The target is a bacterial RNA polymerase sigma factor of the sigma-70 family.

Target sequence: MDAERRIRRNIEDILQNHDQEIMTIDAQIEAERAALEADLESIRARAYPSIKYDDVRVQTTSDPDSKMVHIVEAIERRRKRAERNIAALEERRRQIEAVYHNILSLDTKSKCVLLTLYYPKRTYEEAAEILNVDVSTIARRRKDAIASLVKRFWHTEKNRLPANEEKCVKI

Starting binder sequence: MEEEIRRRIREVGNDEQADLIIDLIQDGLADGSIEDVADELRNIKKNSSEEYKKVYDVALEVLAELD

Predicted structure:
């Protein structure tokens, strides 16, 4: 529907999946770093083939500084790609952590219901037992707590995206 | 509606579970539509025991028949 519903769905997805998603992100960052090291090794191997060095005695007349510049540029280009990929993963990680930190700022009933349901994830029946209320009370408090989180994140997104804000208001 | 819910829930669960479903539906309809209540029940079902999942599925079937 609109930006508010999208934010709500993102928050609910984070609450449901945050532990698994964090593990996946951390594994992907490690994999990207390993891929970077392998690629850099490959770039270096292509630049200095031990067998081909004797065949390039005429290369003493070719420009070794130009070859070195190309190697350095290739290495730097690969490092920057890895940095971009890791930065995107770290941004998602920060979004997941931001939900947790905003929960800590909620009123006591909202904070307790979300922490009990999702940190760690528990069944509604388990959360009701821990908090000594019935399941319908858990459901009501969760609904209110999520609305409070959506309001906090929608306010932040509205301030960062004035054009989208104008479109939402006009409709 | 309450009688139909109790009848349907007794086929897969017990009276305590029927009371819960009635409570959730009555609370939800006070604030929203049948569709809003169905969305809420789906969310609760995601984090419920397998025993309770069957109960929520029956509740969702009853809501779909009312719409």
């Amino acid at each position: 529907m609109d930006a508010e519903r999208r934010i709500r769905r993102n928050i609910e997805d984070i609450l449901q999946n945050h532990d698994q998603e964090i593990m996946t992100i951390d594994a992907q960052i490690e994999a990207e770093r390993a891929a970077l090291e392998a690629d850099l090794e490959s770039i270096r191997a292509r630049a200095y083939p031990s067998i081909k060095y004797d065949d390039v005695r005429v290369q003493t007349t070719s420009d070794p500084d130009s070859k070195m510049v190309h190697i350095v540029e290739a290495i730097e280009r690969r490092r920057k790609r890895a940095e971009r990929n890791i930065a995107a993963l770290e941004e998602r990680r920060r979004q997941i952590e931001a939900v947790y930190h905003n929960i800590l700022s909620l009123d006591t009933k909202s904070k307790c219901v979300l922490l009990t349901l999702y940190y760690p994830k528990r069944t509604y029946e388990e959360a009701a037992e821990i908090l000594n209320v019935d399941v319908s009370t858990i459901a009501r408090r969760r609904k209110d707590a999520i609305a409070s989180l959506v309001k906090r994140f929608w306010h932040t997104e509205k301030n960062r995206l004035p054009a989208n804000e104008e479109k939402c208001v006009k409709i | 509606m309450e009688e139909e819910i109790r009848r349907r829930i007794r086929e897969v669960g017990n009276d305590e579970q029927a009371d819960l479903i009635i409570d959730l539906i009555q609370d939800g309809l006070a604030d929203g539509s049948i569709e809003d209540v169905a969305d809420e029940l789906r969310n609760i079902k995601k984090n419920s025991s397998e025993e309770y999942k069957k109960v929520y599925d029956v509740a969702l079937e009853v809501l779909a028949e009312l719409d």

All structures and binding effects described here were computed, and none was measured.

The first variant combined L20I, E40D, I44V and Y56K, and the model suggested that affinity fell far below that of the parent sequence, the best design so far. In the parent, binder L20 rested against target V135, I44 lay against target Y124, and E40 formed a salt bridge with target K143, while Y56 only grazed the surface. The variant could not be placed reliably and was discarded. Shorter side chains at 40 and 44 may have fallen short of their partners.

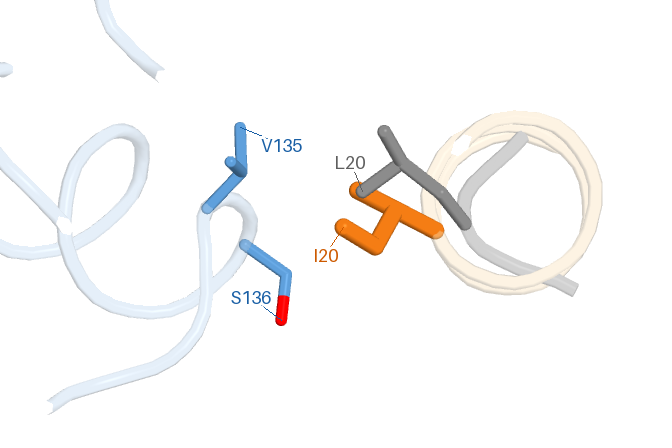
L20I near target V135 and S136, with the variant laid onto the earlier pose; the old side chain is gray, the new one orange and target residues blue. In every panel, a dashed line is a polar contact in that particular model; the text counts only contacts that most of the models share.

Given D23S, D27Q, I44L and S48K, the next variant was expected to bind far more weakly than the parent. On the binder's second helix, D23 had hydrogen-bonded to target S136 and D27 had paired with target R140. Glutamine cannot supply the charge for that pairing, a possible cost, although no dependable complex emerged to show it.

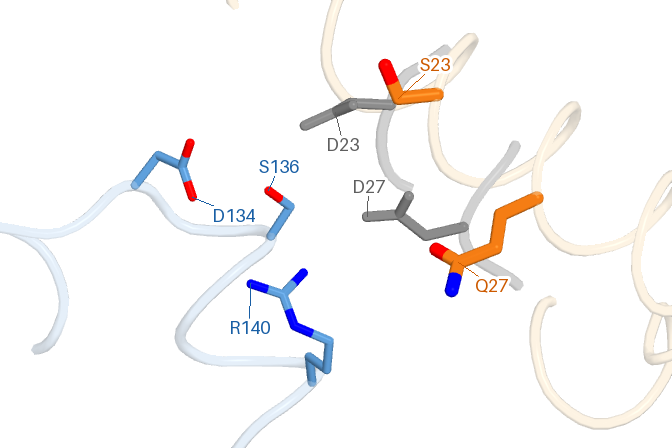
D23S and D27Q, laid onto the earlier pose, near target D134, S136 and R140.

With L20I, D23R, N47D and Y52F, the predicted interaction was strongly disfavoured. The binder's loop residue N47 had hydrogen-bonded to target Q16, touched K121 and Y124, and made a backbone-to-backbone hydrogen bond with Y124. Aspartate has the shape of asparagine but lacks its side-chain donor. That may have mattered, but the variant's position was too uncertain to tell.

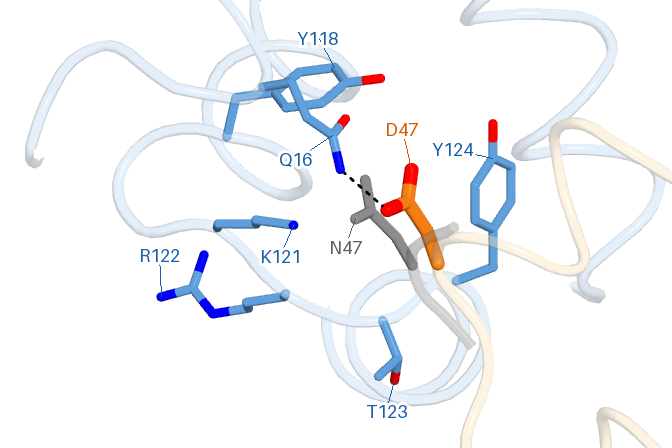
N47D among target Q16, Y118 and K121 to Y124.

The model suggested that L20R and E40F lowered affinity sharply, and it found no convincing arrangement of the two chains. One swap put a charge where leucine had met target V135, and the other removed the acid that paired with target K143. Either could have been responsible.

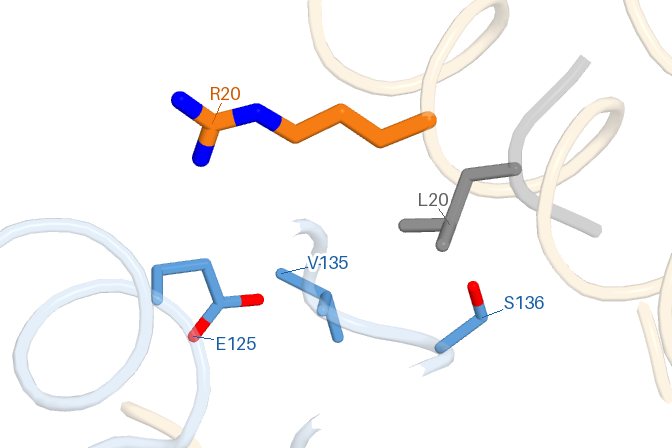
L20R near target E125, V135 and S136.

A variant carrying I5L, D15F, I44M and N47E was expected to fall far short of the parent. Binder positions 5 and 15 had made no lasting contact, whereas 44 and 47 both met target Y124. No trustworthy complex resulted, so changes at these contacts could not be separated from effects on the binder's fold.

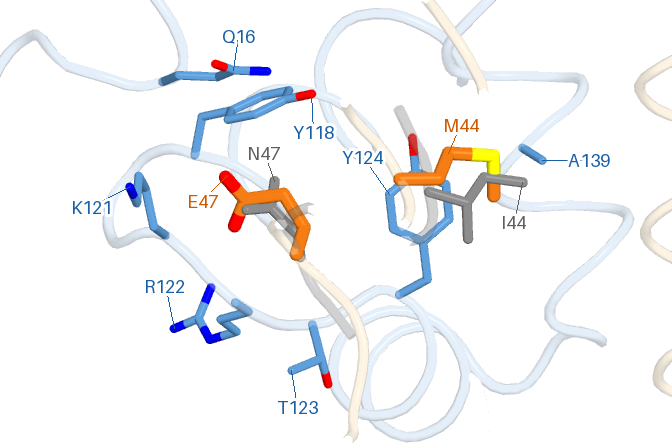
N47E and I44M near target Q16, Y118, Y124 and A139.

Under N43A and N47A, modelled binding was heavily disfavoured, and the binder had no well-defined placement. Binder N43, on the third helix, had hydrogen-bonded to target R142, as N47 had to target Q16. Alanine can make neither side-chain bond, which suggested that at least one of these amides was useful.

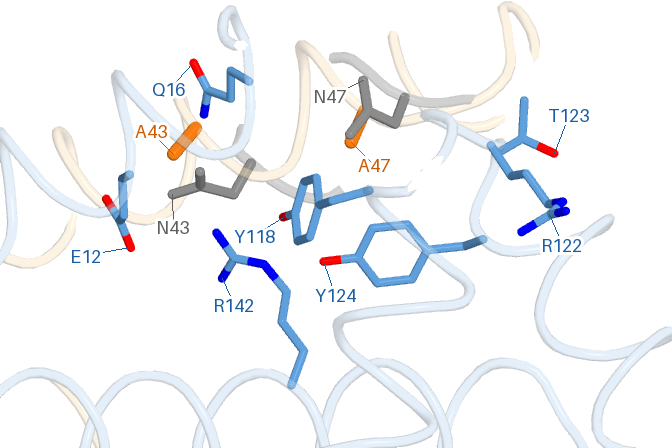
N47A and N43A near target Q16, Y124 and R142.

The model suggested that E40R and N43Q left affinity much lower than before. Arginine put a positive charge where the binder had paired with target K143, and glutamine lengthened the side chain that had met target R142. Repulsion was a plausible cause, though the uncertain docking could not confirm it.

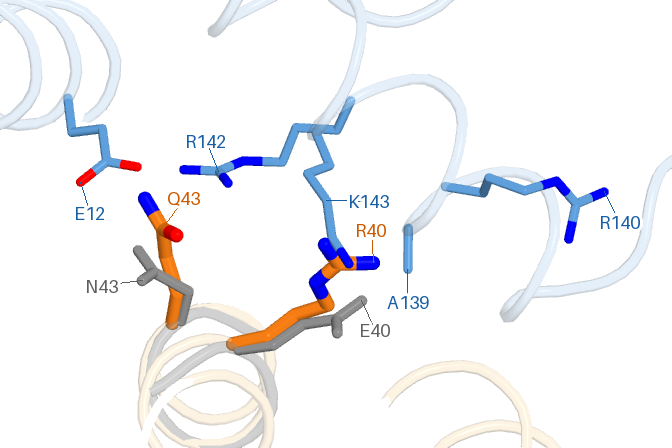
E40R and N43Q, laid onto the earlier pose, near target R140, R142 and K143.

Given E16R and N47Q, the variant was expected to surpass the parent in binding. Binder Q47 kept the hydrogen bonds to target Q16 and the Y124 backbone. It added bonds to Y118 and the backbone of L117 and R122, while nestling against Y118, K121 and Y124. The extra methylene apparently carried the amide within reach of more partners. Binder R16, at a position previously out of contact, only brushed target D134, and binder D23 lost its bond to target S136. The contacts pointed to Q47, although it was not tested alone. This variant became the parent sequence.

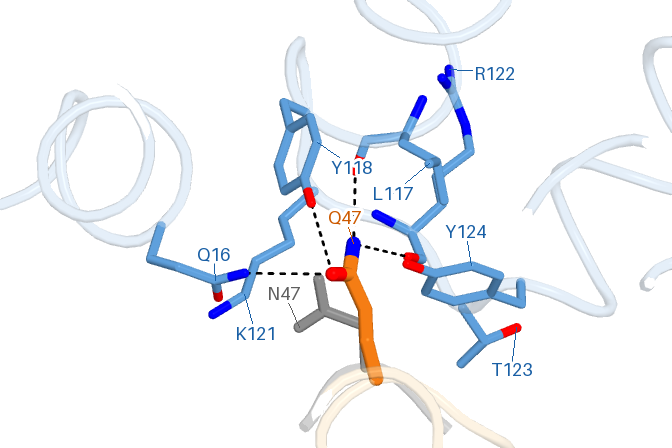
N47Q among target Q16, L117, Y118 and K121 to Y124.

With I44E and S49Y, the predicted interaction was much poorer, and no reliable binding mode appeared. Glutamate replaced the binder's hydrophobic contact with target Y124, and a bulky ring entered the loop where the backbone of S49 had bonded to target E125. Burying a charge or crowding the loop could each have been costly.

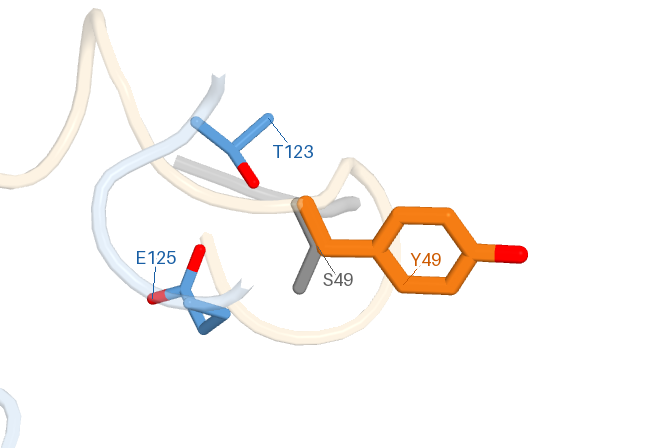
S49Y, laid onto the earlier pose, near target T123 and E125.

The model suggested that L20S, L24I, Q26M and E51S raised affinity. Binder L20 had leaned on target V135 and S136, whereas the small hydroxyl of S20 hydrogen-bonded to target D134. Binder I24 kept leucine's contact with target S136 and also reached A139. Positions 26 and 51 stayed out of contact. Elsewhere, binder S49 settled against target E125, and binder D23 came close to the like charge of target D134. The new contacts may have outweighed that repulsion, and all four swaps passed into the parent sequence.

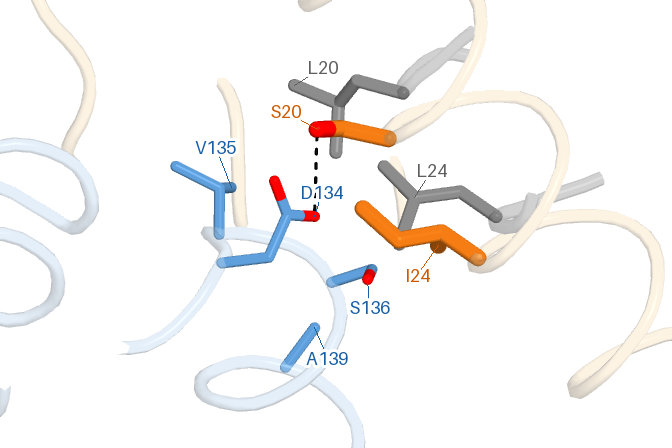
L20S and L24I beside target D134, V135, S136 and A139.

Given D23S, G28Y, Q47D and S48T, binding was expected to fall well below that of the new parent. Binder S23 removed the like-charge pairing, Y28 lay against target K143, and T48 bonded to target E125. Binder D47 kept the bond to target Q16 and gained a salt bridge with K121, but lost the bonds to Y118 and the L117 and R122 backbone. Binder E40 also lost its bridge to target K143. The gains seemingly could not repay these losses.

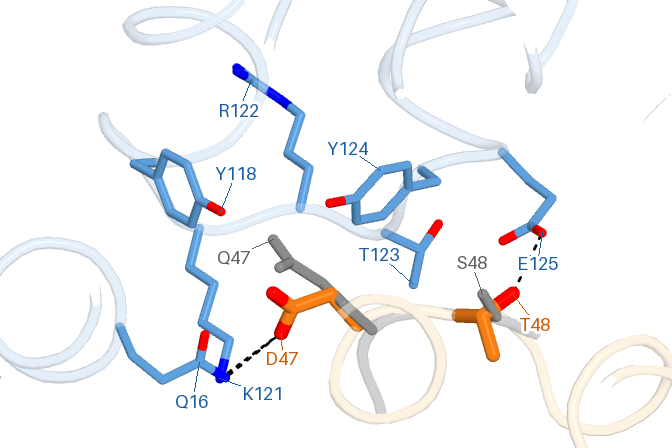
Q47D and S48T near target Q16, Y118, K121, Y124 and E125.

Under E40Y and S48N, the computed interaction was strongly disfavoured, leaving the binder without a credible position. Binder S48 had only skimmed target T123 and E125, so loss of the salt bridge from E40 to target K143 was the more obvious suspect, though a change in loop shape was also possible.

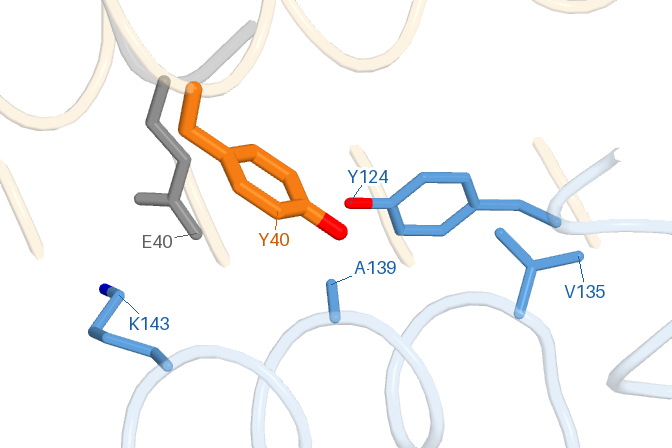
E40Y, laid onto the earlier pose, near target Y124, V135, A139 and K143.

The model suggested that D23E, E40A, I44W and Y52F reduced affinity greatly. Alanine again removed the acid facing target K143, tryptophan added considerable bulk beside target Y124, and phenylalanine removed the hydroxyl from the ring next to target E125. The complex was too uncertain to single out a cause.

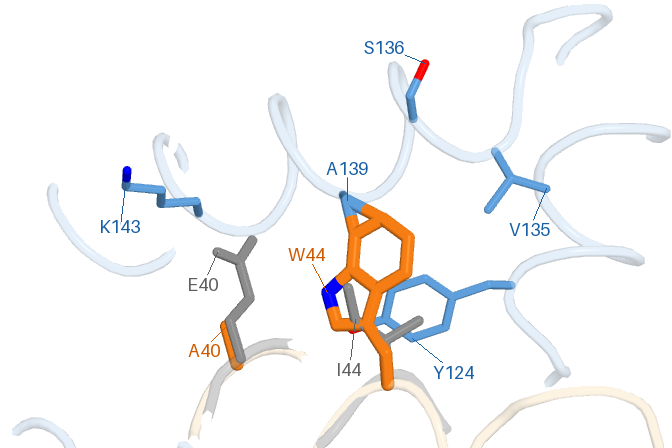
I44W and E40A near target Y124, V135, S136, A139 and K143.

Given Q47L and Y52M, the variant was expected to bind far less well than the parent. Binder M52 still met target E125, and L47 still lay against target Y118 and Y124 and kept its backbone bond. Leucine, however, made none of glutamine's side-chain hydrogen bonds, and the bonds from binder S20 to target D134 and binder S49 to target E125 also disappeared. Hydrophobic contact alone appeared insufficient at position 47.

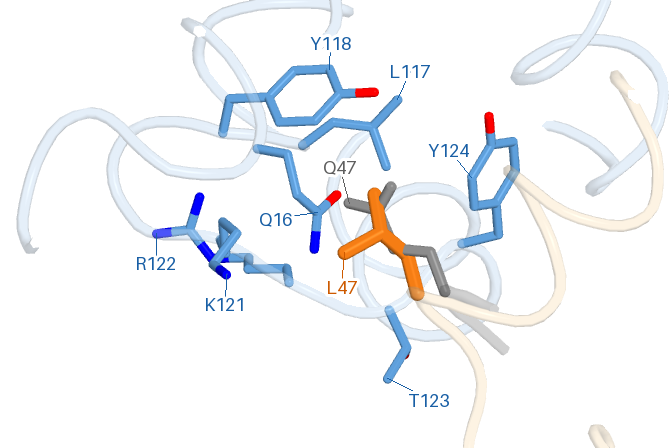
Q47L among target Q16, L117, Y118 and K121 to Y124.

With R16M, D23E, Q47R and Y52N, predicted binding was heavily disfavoured, and the binder docked differently. Binder R47 left glutamine's site and merely grazed target D13, while binder M16 now lay against target L117, Y118, K121, Y124 and R142. Binder E23 paired with target R8 but sat near the like charge of E12, and binder N52 bonded to target N17. These contacts apparently did not replace the network around Q47.

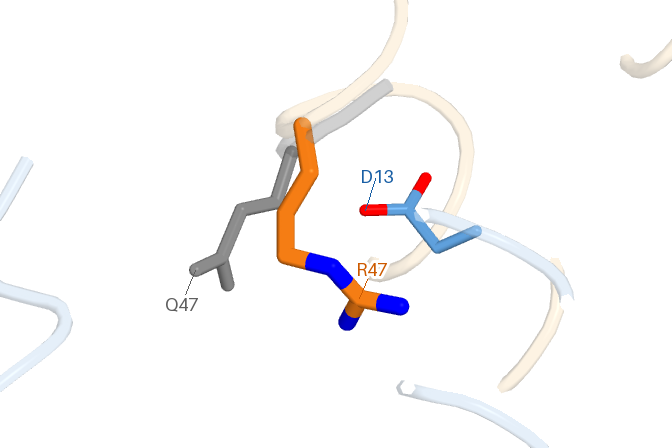
Q47R and target D13, with the old binder laid onto the new pose.

The model suggested that S20G and I24V left affinity far lower than before. Glycine gave up the hydrogen bond to target D134, and valine still touched target S136 but no longer reached A139. Binder S49 also lost its close fit against target E125. The two swaps thus removed contacts that had accompanied the earlier gain, and glycine may also have loosened the helix.

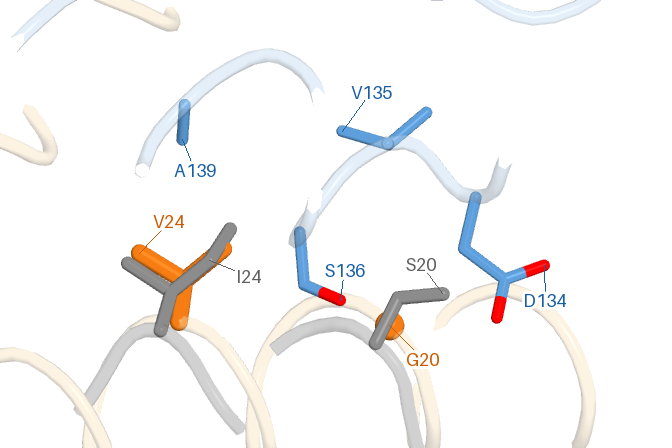
I24V and S20G beside target D134, V135, S136 and A139.

Given D23E, I24F, G28E and I44V, the variant was expected to trail the parent by a wide margin. Binder F24 and V44 preserved the contacts at their positions, and E23 bonded to target S136 while remaining near D134. Binder E28 formed a salt bridge with target K143, as E40 switched from that lysine to target R142. Binder S20 lost its bond to target D134, but the contacts did not readily explain so large a decline.

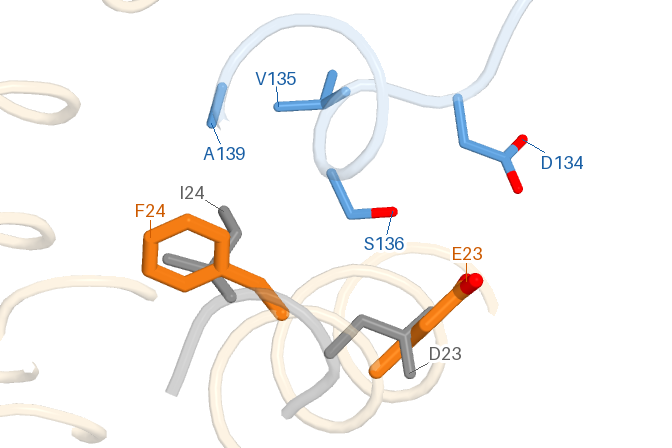
I24F and D23E beside target D134, V135, S136 and A139.

Under D27P and Q47K, the modelled interaction was strongly disfavoured. Proline removed the salt bridge with target R140 and probably strained the binder's second helix. Binder K47 kept contact with target Y118 and Y124 and bonds to the R122 and Y124 backbone, but lost the bonds to Q16, Y118 and the L117 backbone. Lysine's amino group can donate hydrogen bonds but, unlike an amide, cannot accept them, which may have contributed.

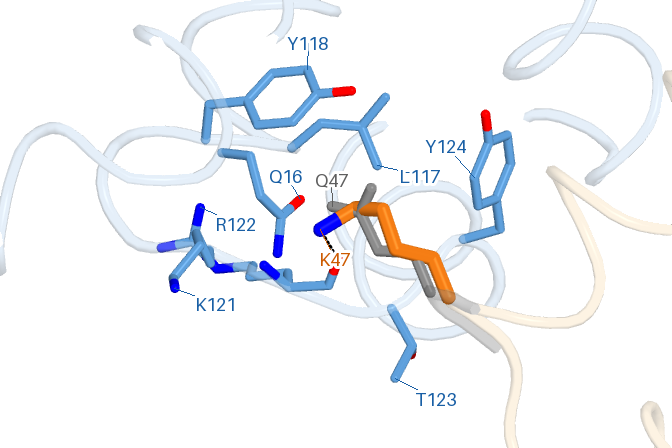
Q47K among target Q16, L117, Y118 and K121 to Y124.

The best design overall carried E16R, L20S, L24I, Q26M, N47Q and E51S. It had a confidently modelled interface and was predicted to bind better than the starting binder.

Final binder sequence: MEEEIRRRIREVGNDRQADSIIDIIMDGLADGSIEDVADELRNIKKQSSESYKKVYDVALEVLAELD

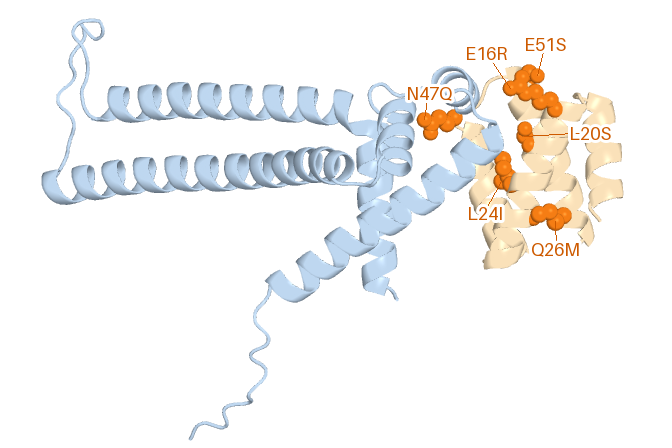
The final complex, with the target pale blue, the binder pale orange and the side chains that differ from the start as orange spheres.

For this target, the predictions favoured glutamine at binder position 47, long enough and polar enough to bond with target Q16, Y118 and the backbone of L117 and R122. Around it, hydrophobic I44 lay against target Y124, while S49 and Y52 met target E125. On the second helix, the preferred combination was a small hydrogen-bond donor at 20 for target D134 and isoleucine at 24 for target S136 and A139. Acids at binder positions 27 and 40 complemented target R140 and K143.

The predictions argued against charged or purely hydrophobic residues at 47, replacing either of those acids, trimming 20 and 24 together, and charge or great bulk at 44. New salt bridges did not rescue variants that lost established contacts. Because every variant combined several swaps, these preferences remained inferences from groups of changes.